Interviewer: How does a binder grip a surface made largely of loops, where exposed backbone and charged groups lie beside hydrophobic side chains? That is the problem at this site on the peptide methionine sulfoxide reductase MsrB from Luteibacter.

The target is: MAADAPKPPQGGNVTLDCFAPDKKPLGSCVEARVVLTDEQWKAKLDGRSYYVTRHEGTEPPYTGPGWDRHDNGLYRCIGCDTALFDSATKFDSGTGWPSFWQPISKRNIVQTDDRSLMEDRTAVSCARCGSHLGHVFDDGPDPTGLRYCMNAVAMHFVPVPGVHITLS

The starting nanobody is: DVQLVESGGGLVQPGGSLRLSCAASGDTISDLRMGWYRQAPGKQRELVATISSLGGTKYADSVKGRFTISRDNAKNTVYLQMNSLRPEDTAVYYCNAADYPTIGDPYEYWGQGTLVTVSS

The two are predicted to dock like this:
Amino acid sequence: MAADAPKPPQGGNVTLDCFAPDKKPLGSCVEARVVLTDEQWKAKLDGRSYYVTRHEGTEPPYTGPGWDRHDNGLYRCIGCDTALFDSATKFDSGTGWPSFWQPISKRNIVQTDDRSLMEDRTAVSCARCGSHLGHVFDDGPDPTGLRYCMNAVAMHFVPVPGVHITLS
Amino acid sequence: DVQLVESGGGLVQPGGSLRLSCAASGDTISDLRMGWYRQAPGKQRELVATISSLGGTKYADSVKGRFTISRDNAKNTVYLQMNSLRPEDTAVYYCNAADYPTIGDPYEYWGQGTLVTVSS
């Protein structure tokens, strides 16, 4: 484990928008931030999820579980279960990563400029636990023109219960 | 709530230029899609240009190459630079702020418009 400078304080609360498993909005919610030690994160997450979310890794394209899924449901943060994306905004970007034209709520994510590597990229992280999720680009489809290019292993998919007649 | 106020319209000769401004107040526009629309007398309102929250732009074919949309999030303002103006550009120009949440009602805010007249 590398020695670190003191990390910014990440305790306290964050205001999110909360959603039931069937995607019903539950309104604004105040949640405690999820602050764990590195060892606790390693114990909680599998190795790929840990590497991507805690060390800003990127999964290879066409490999993430459900990268090409179009079933109805929600994508939630693998680290803290915060709702991140609605399947209704998912689209096929041709990149091999799950792609969305907007988050389920702007409150539930944080966007940070990532210009340290000669590329103009905007990193996207979970607002509650700080997990790295992926990047957002301005080459996406209407209506937003945005493409949220996410690592599949940073999220888990929760299908909508009781969608009895949907054929995909 | 976002309130939008357009300015910069006026009378201009063909071939001239105008710069429209859209000042937003009440909330930041930094994470909103912004756009300019126009409506000529007796015609439906039509899209002129849009700009995403990250700065990506799209234009109607009739204005591409002549008009440039831009935003200054620090000033909470959107601009439309209109060059090589033609009589057919005569219209009331409206600023639009839009957010399309996947859950909940979409919302849009519109300005009251600014008149641009292109005439000899």

Designer: Every structure and outcome here is a computed prediction, with no measurement behind it. Numbering runs sequentially along each chain and follows no antibody scheme. Each step changes the best binder so far, the incumbent, and is compared with it.

Interviewer: How would Y100F, in CDR3, change engagement with the target?

Designer: It strengthens predicted engagement and is kept. The residue retains its backbone hydrogen bond to target Q102 and its contact with P143, and now also meets T144. Without the hydroxyl, the ring may sit more snugly against that loop.

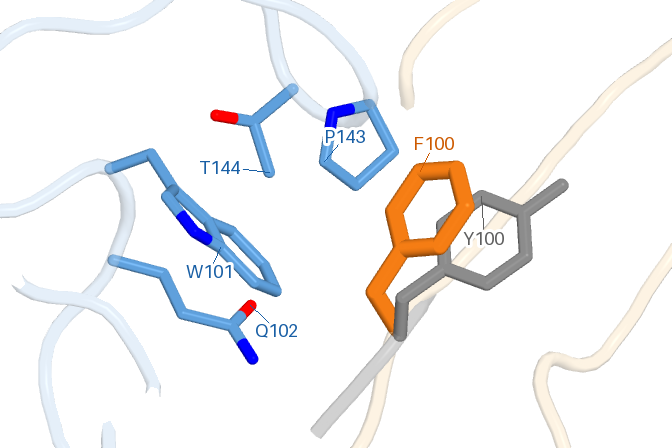
Y100F beside target Q102, P143 and T144, with the old side chain gray, the new one orange and target residues blue. Each close-up shows one of several predicted models, with close polar atoms joined by dashes; a bond that most other predictions lack is treated as absent in the text.

Interviewer: Does D31L/K58R/I103F, one change in each CDR, make a better binder?

Designer: No, it predicts as a far worse one, with no reliable placement. In the incumbent, D31 and K58 form salt bridges with target K106 and D142, and I103 rests on target P25. Losing the acid or adding bulk could be responsible.

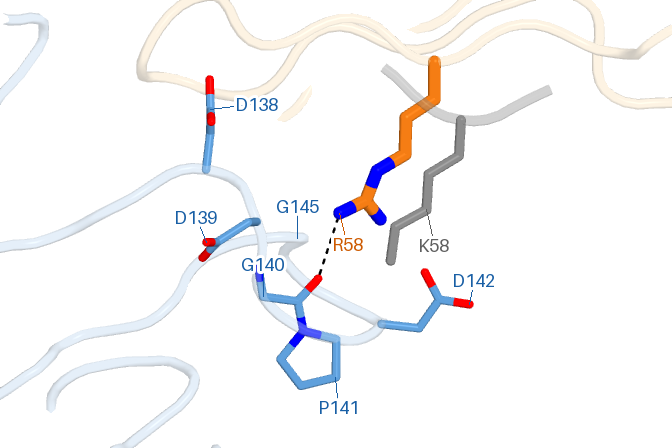
K58R near target D138, G140 and D142.

Interviewer: Is T102V, in CDR3, harmful or helpful to the complex?

Designer: Harmful in the model, so the incumbent stays. Threonine touches target I104 and hydrogen-bonds to its backbone. Valine touches target D86 and I104 but has no hydroxyl, and the added contact apparently fails to repay the lost bond.

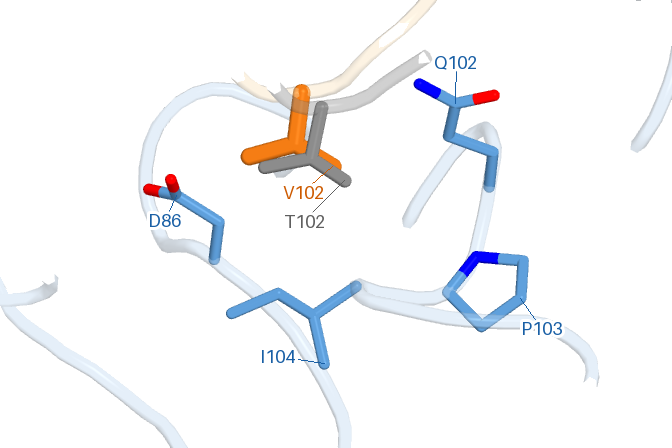
T102V near target D86, Q102 and I104.

Interviewer: What's the likely effect of G56E/K58N/T102N?

Designer: Likely a large loss in binding, with no dependable docking. The original residues hydrogen-bond to target D138, G140 and I104 respectively, and K58 pairs with target D142. Adding an acid while removing a positive charge plausibly suits this acidic loop poorly, though no change is isolated.

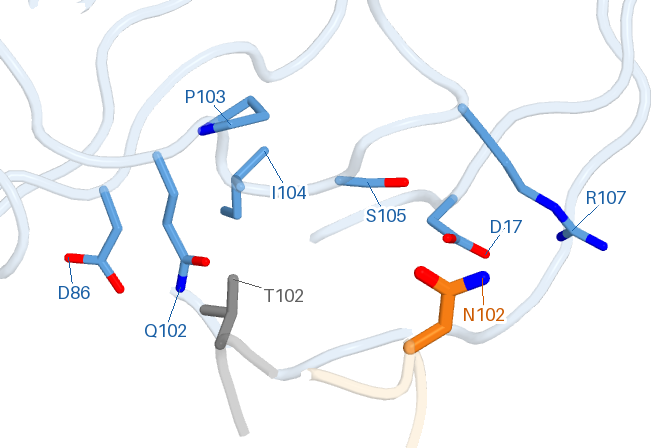
T102N, laid onto the earlier design's pose, near target D86, Q102 and I104.

Interviewer: How's binding affected by S52R, in CDR2?

Designer: Very negatively, by prediction, and the binder's position becomes uncertain. Serine only grazes target D138, T144, G145 and L146. Arginine is probably too long for that space, despite the nearby acid.

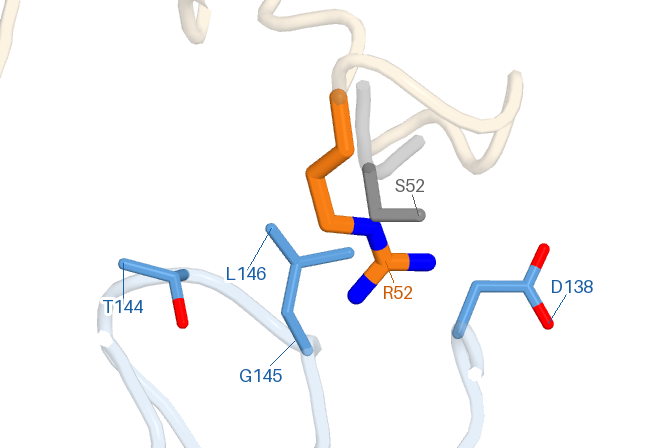
S52R among target D138, T144, G145 and L146.

Interviewer: How would S52N/T102V change engagement?

Designer: It strengthens modelled engagement, and both changes carry forward. N52 hydrogen-bonds to the backbone of target D138 and G145 and leans on L146. V102 gives up threonine's bond and touches target D86, Q102 and I104, while binder G56 and K58 lose hydrogen bonds. Since T102V alone is unfavorable, the gain points to N52, whose amide seems to reach backbone that serine cannot.

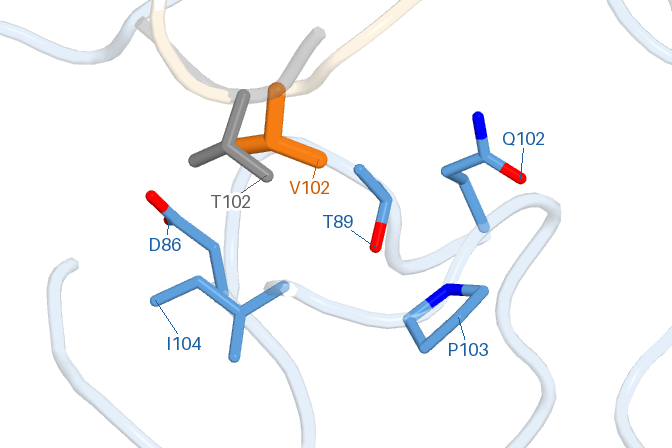
T102V near target D86, T89, Q102 and I104.

Interviewer: Does L54Y, in CDR2, make a better binder?

Designer: No, a far worse one is predicted, without a trustworthy bound arrangement. Leucine nestles against target V136, F137, D138 and L146. That largely hydrophobic patch may not accommodate a rigid ring with a polar tip.

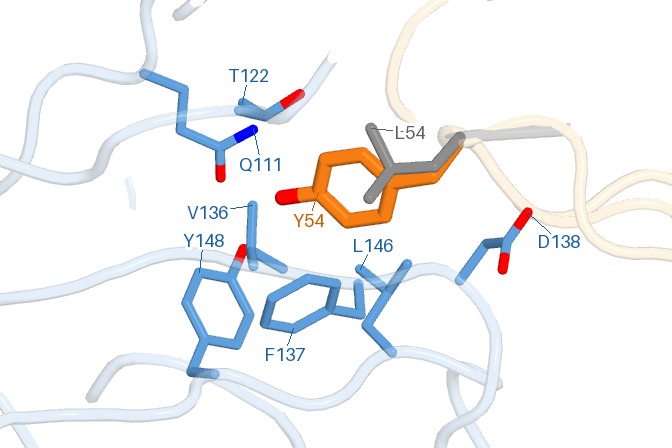
L54Y, laid onto the earlier design's pose, near target V136, F137, D138 and L146.

Interviewer: Is N52E/F100N harmful or helpful?

Designer: Very harmful in the prediction, which settles on no clear complex. Glutamate cannot donate hydrogen bonds as N52 can, and would bring negative charge near target D138. Asparagine removes the ring lying against target P143 and T144. Either could explain it.

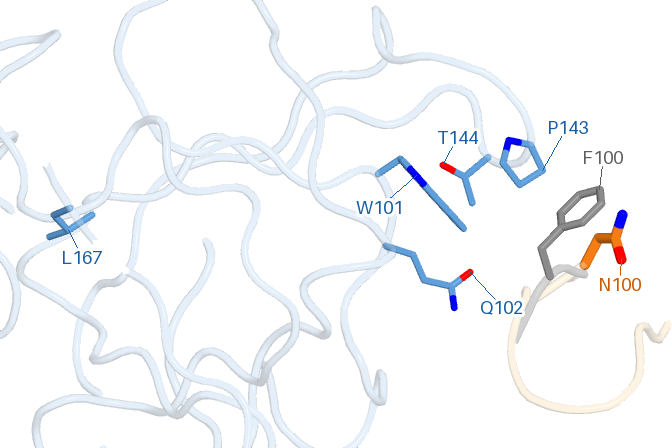
F100N near target Q102, P143 and T144.

Interviewer: What's the likely effect of L54M/F100M?

Designer: Likely a large loss in binding, again with no reliable placement. Both positions stay hydrophobic, so shape may matter: a branched leucine on the target's V136 patch, a flat ring on its P143, or both.

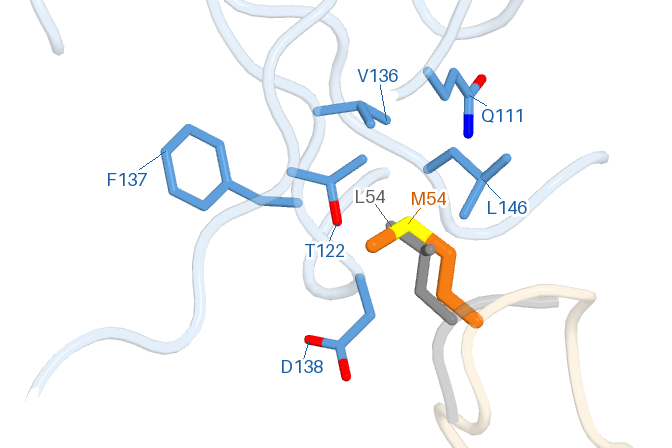
L54M near target V136, F137 and L146.

Interviewer: How's binding affected by N52S/L54R/F100Y?

Designer: Very negatively in the model, leaving the new contacts unknown. This undoes two favorable changes and puts a charge where leucine meets target V136 and L146. Their shares of the damage cannot be separated.

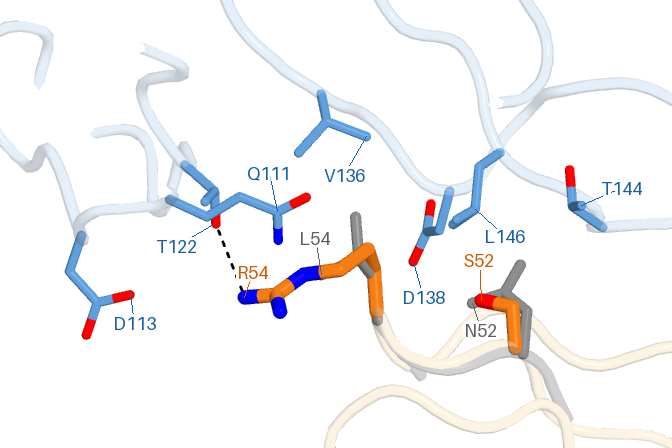
L54R and N52S near target V136, D138, T144 and L146.

Interviewer: How would L32M/I103V/P106V change engagement?

Designer: It greatly strengthens predicted engagement, giving a new incumbent. Binder I103 touches target F19 and P25, whereas V103 lies against target D86, T89, Q102 and I104 and bonds backbone to backbone with I104. Binder P101 gains a similar bond with target K106, V102 shifts onto target F19, and N52 adds contact with target G145.

Binder positions 32 and 106 make no steady contact before or after. CDR3 appears to reseat itself, perhaps helped by losing a proline, but credit belongs to the three changes together.

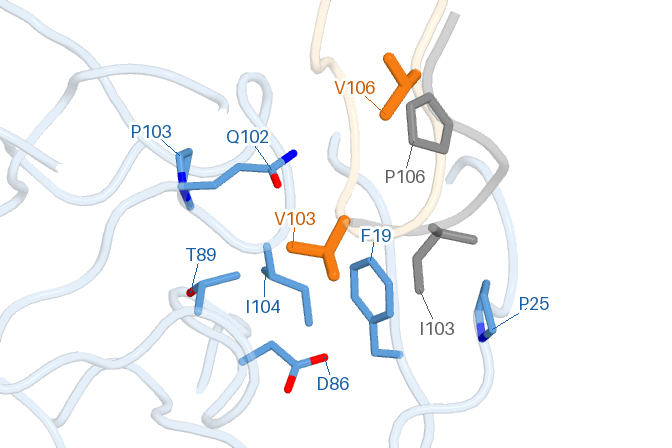
I103V and P106V with target F19, P25, D86, T89, Q102 and I104.

Interviewer: Does D31E/S53I/G55R make a better binder?

Designer: No, it predicts about the same, so the incumbent stays. E31 keeps the backbone hydrogen bond to target K106 but loses the salt bridge. I53 meets target L146 more fully than serine, while R55, like glycine, only brushes target D138. Small gains and losses may cancel.

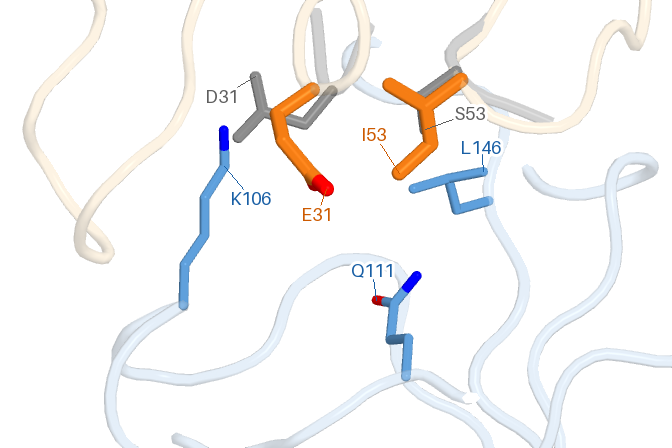
D31E and S53I with target K106, Q111 and L146.

Interviewer: Is D31W/R33Y/P101S harmful or helpful?

Designer: Very harmful, as computed. W31 lies against target K106, I109 and Q111, Y33 touches target T144, and S101 adds a hydrogen bond to target K106. But that lysine loses its salt bridges with binder D31 and D99, and R33's bond to the target's P143 backbone disappears. The new contacts seem a poor exchange.

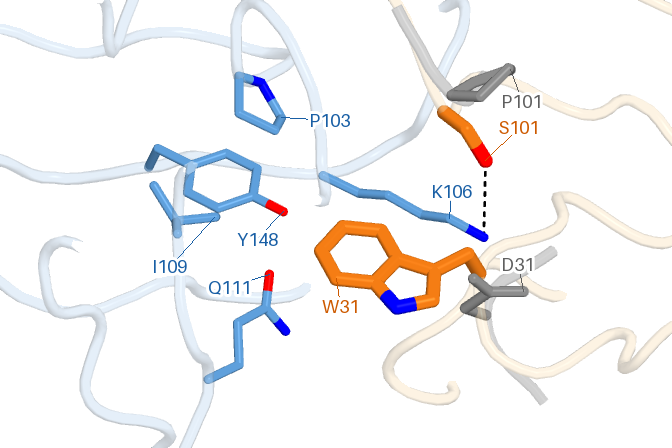
P101S and D31W near target K106, I109 and Q111.

Interviewer: What's the likely effect of F100H?

Designer: Likely a large loss in binding. Histidine keeps the backbone bond to target Q102 and contact with P143, but loses T144. Binder P101 and V102 also lose their backbone bonds to target K106 and Q102. A smaller, more polar ring may unsettle the neighboring stretch of CDR3.

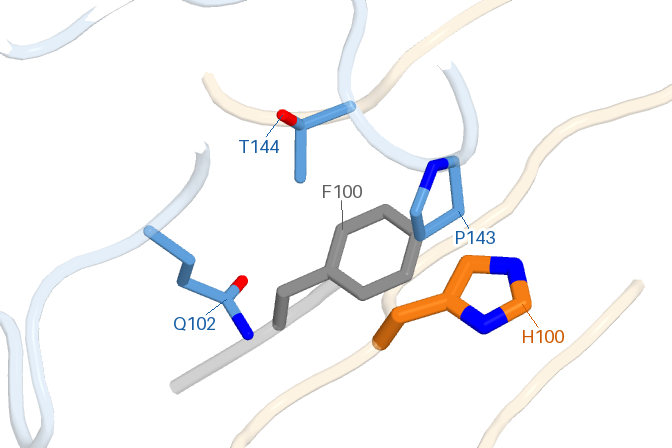
F100H beside target Q102, P143 and T144.

Interviewer: How's binding affected by D31N/R33W, in CDR1?

Designer: Very negatively, by prediction, with no convincing docked arrangement. Asparagine lacks the charge that pairs with target K106, and tryptophan replaces the arginine that bonds to the target's P143 backbone. Either loss could matter.

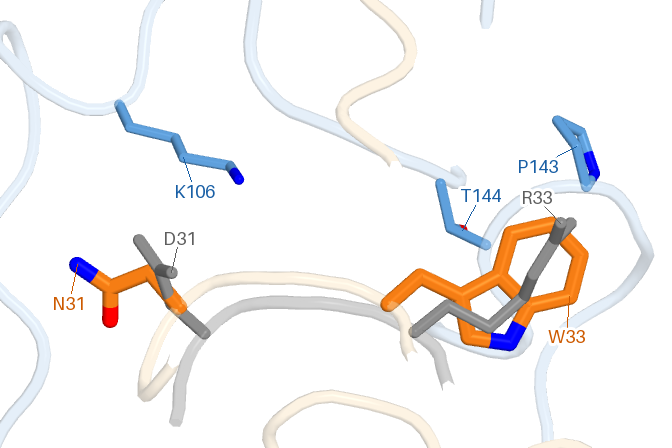
R33W and D31N near target K106, P143 and T144.

Interviewer: Which design comes out best overall?

Designer: The one carrying L32M/S52N/Y100F/T102V/I103V/P106V. It is predicted to be far better than the start, with a confidently modelled interface.

Its sequence is: DVQLVESGGGLVQPGGSLRLSCAASGDTISDMRMGWYRQAPGKQRELVATINSLGGTKYADSVKGRFTISRDNAKNTVYLQMNSLRPEDTAVYYCNAADFPVVGDVYEYWGQGTLVTVSS

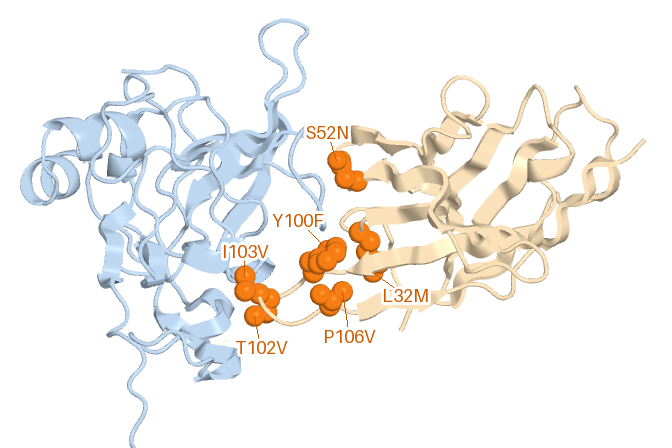
The whole final complex, with the target pale blue, the binder pale orange and side chains that differ from the start as orange spheres.

Interviewer: What does this target want from a binder?

Designer: Along the target's stretch from V136 to L146, the predictions favor asparagine at binder position 52 to bond with backbone, leucine at 54 on the hydrophobic patch, and phenylalanine at 100 against target P143 and T144. In CDR3 they favor backbone pairing with target I104 and K106, seen with compact valines at binder 102 and 103 alongside M32 and V106.

They also favor keeping binder D31 and D99 opposite target K106, K58 opposite target D142, and R33 on the target's P143 backbone, though none of these charges is tested alone. They disfavor arginine at binder 52, tyrosine at 54, histidine at 100, and combinations that trade salt bridges for bulk.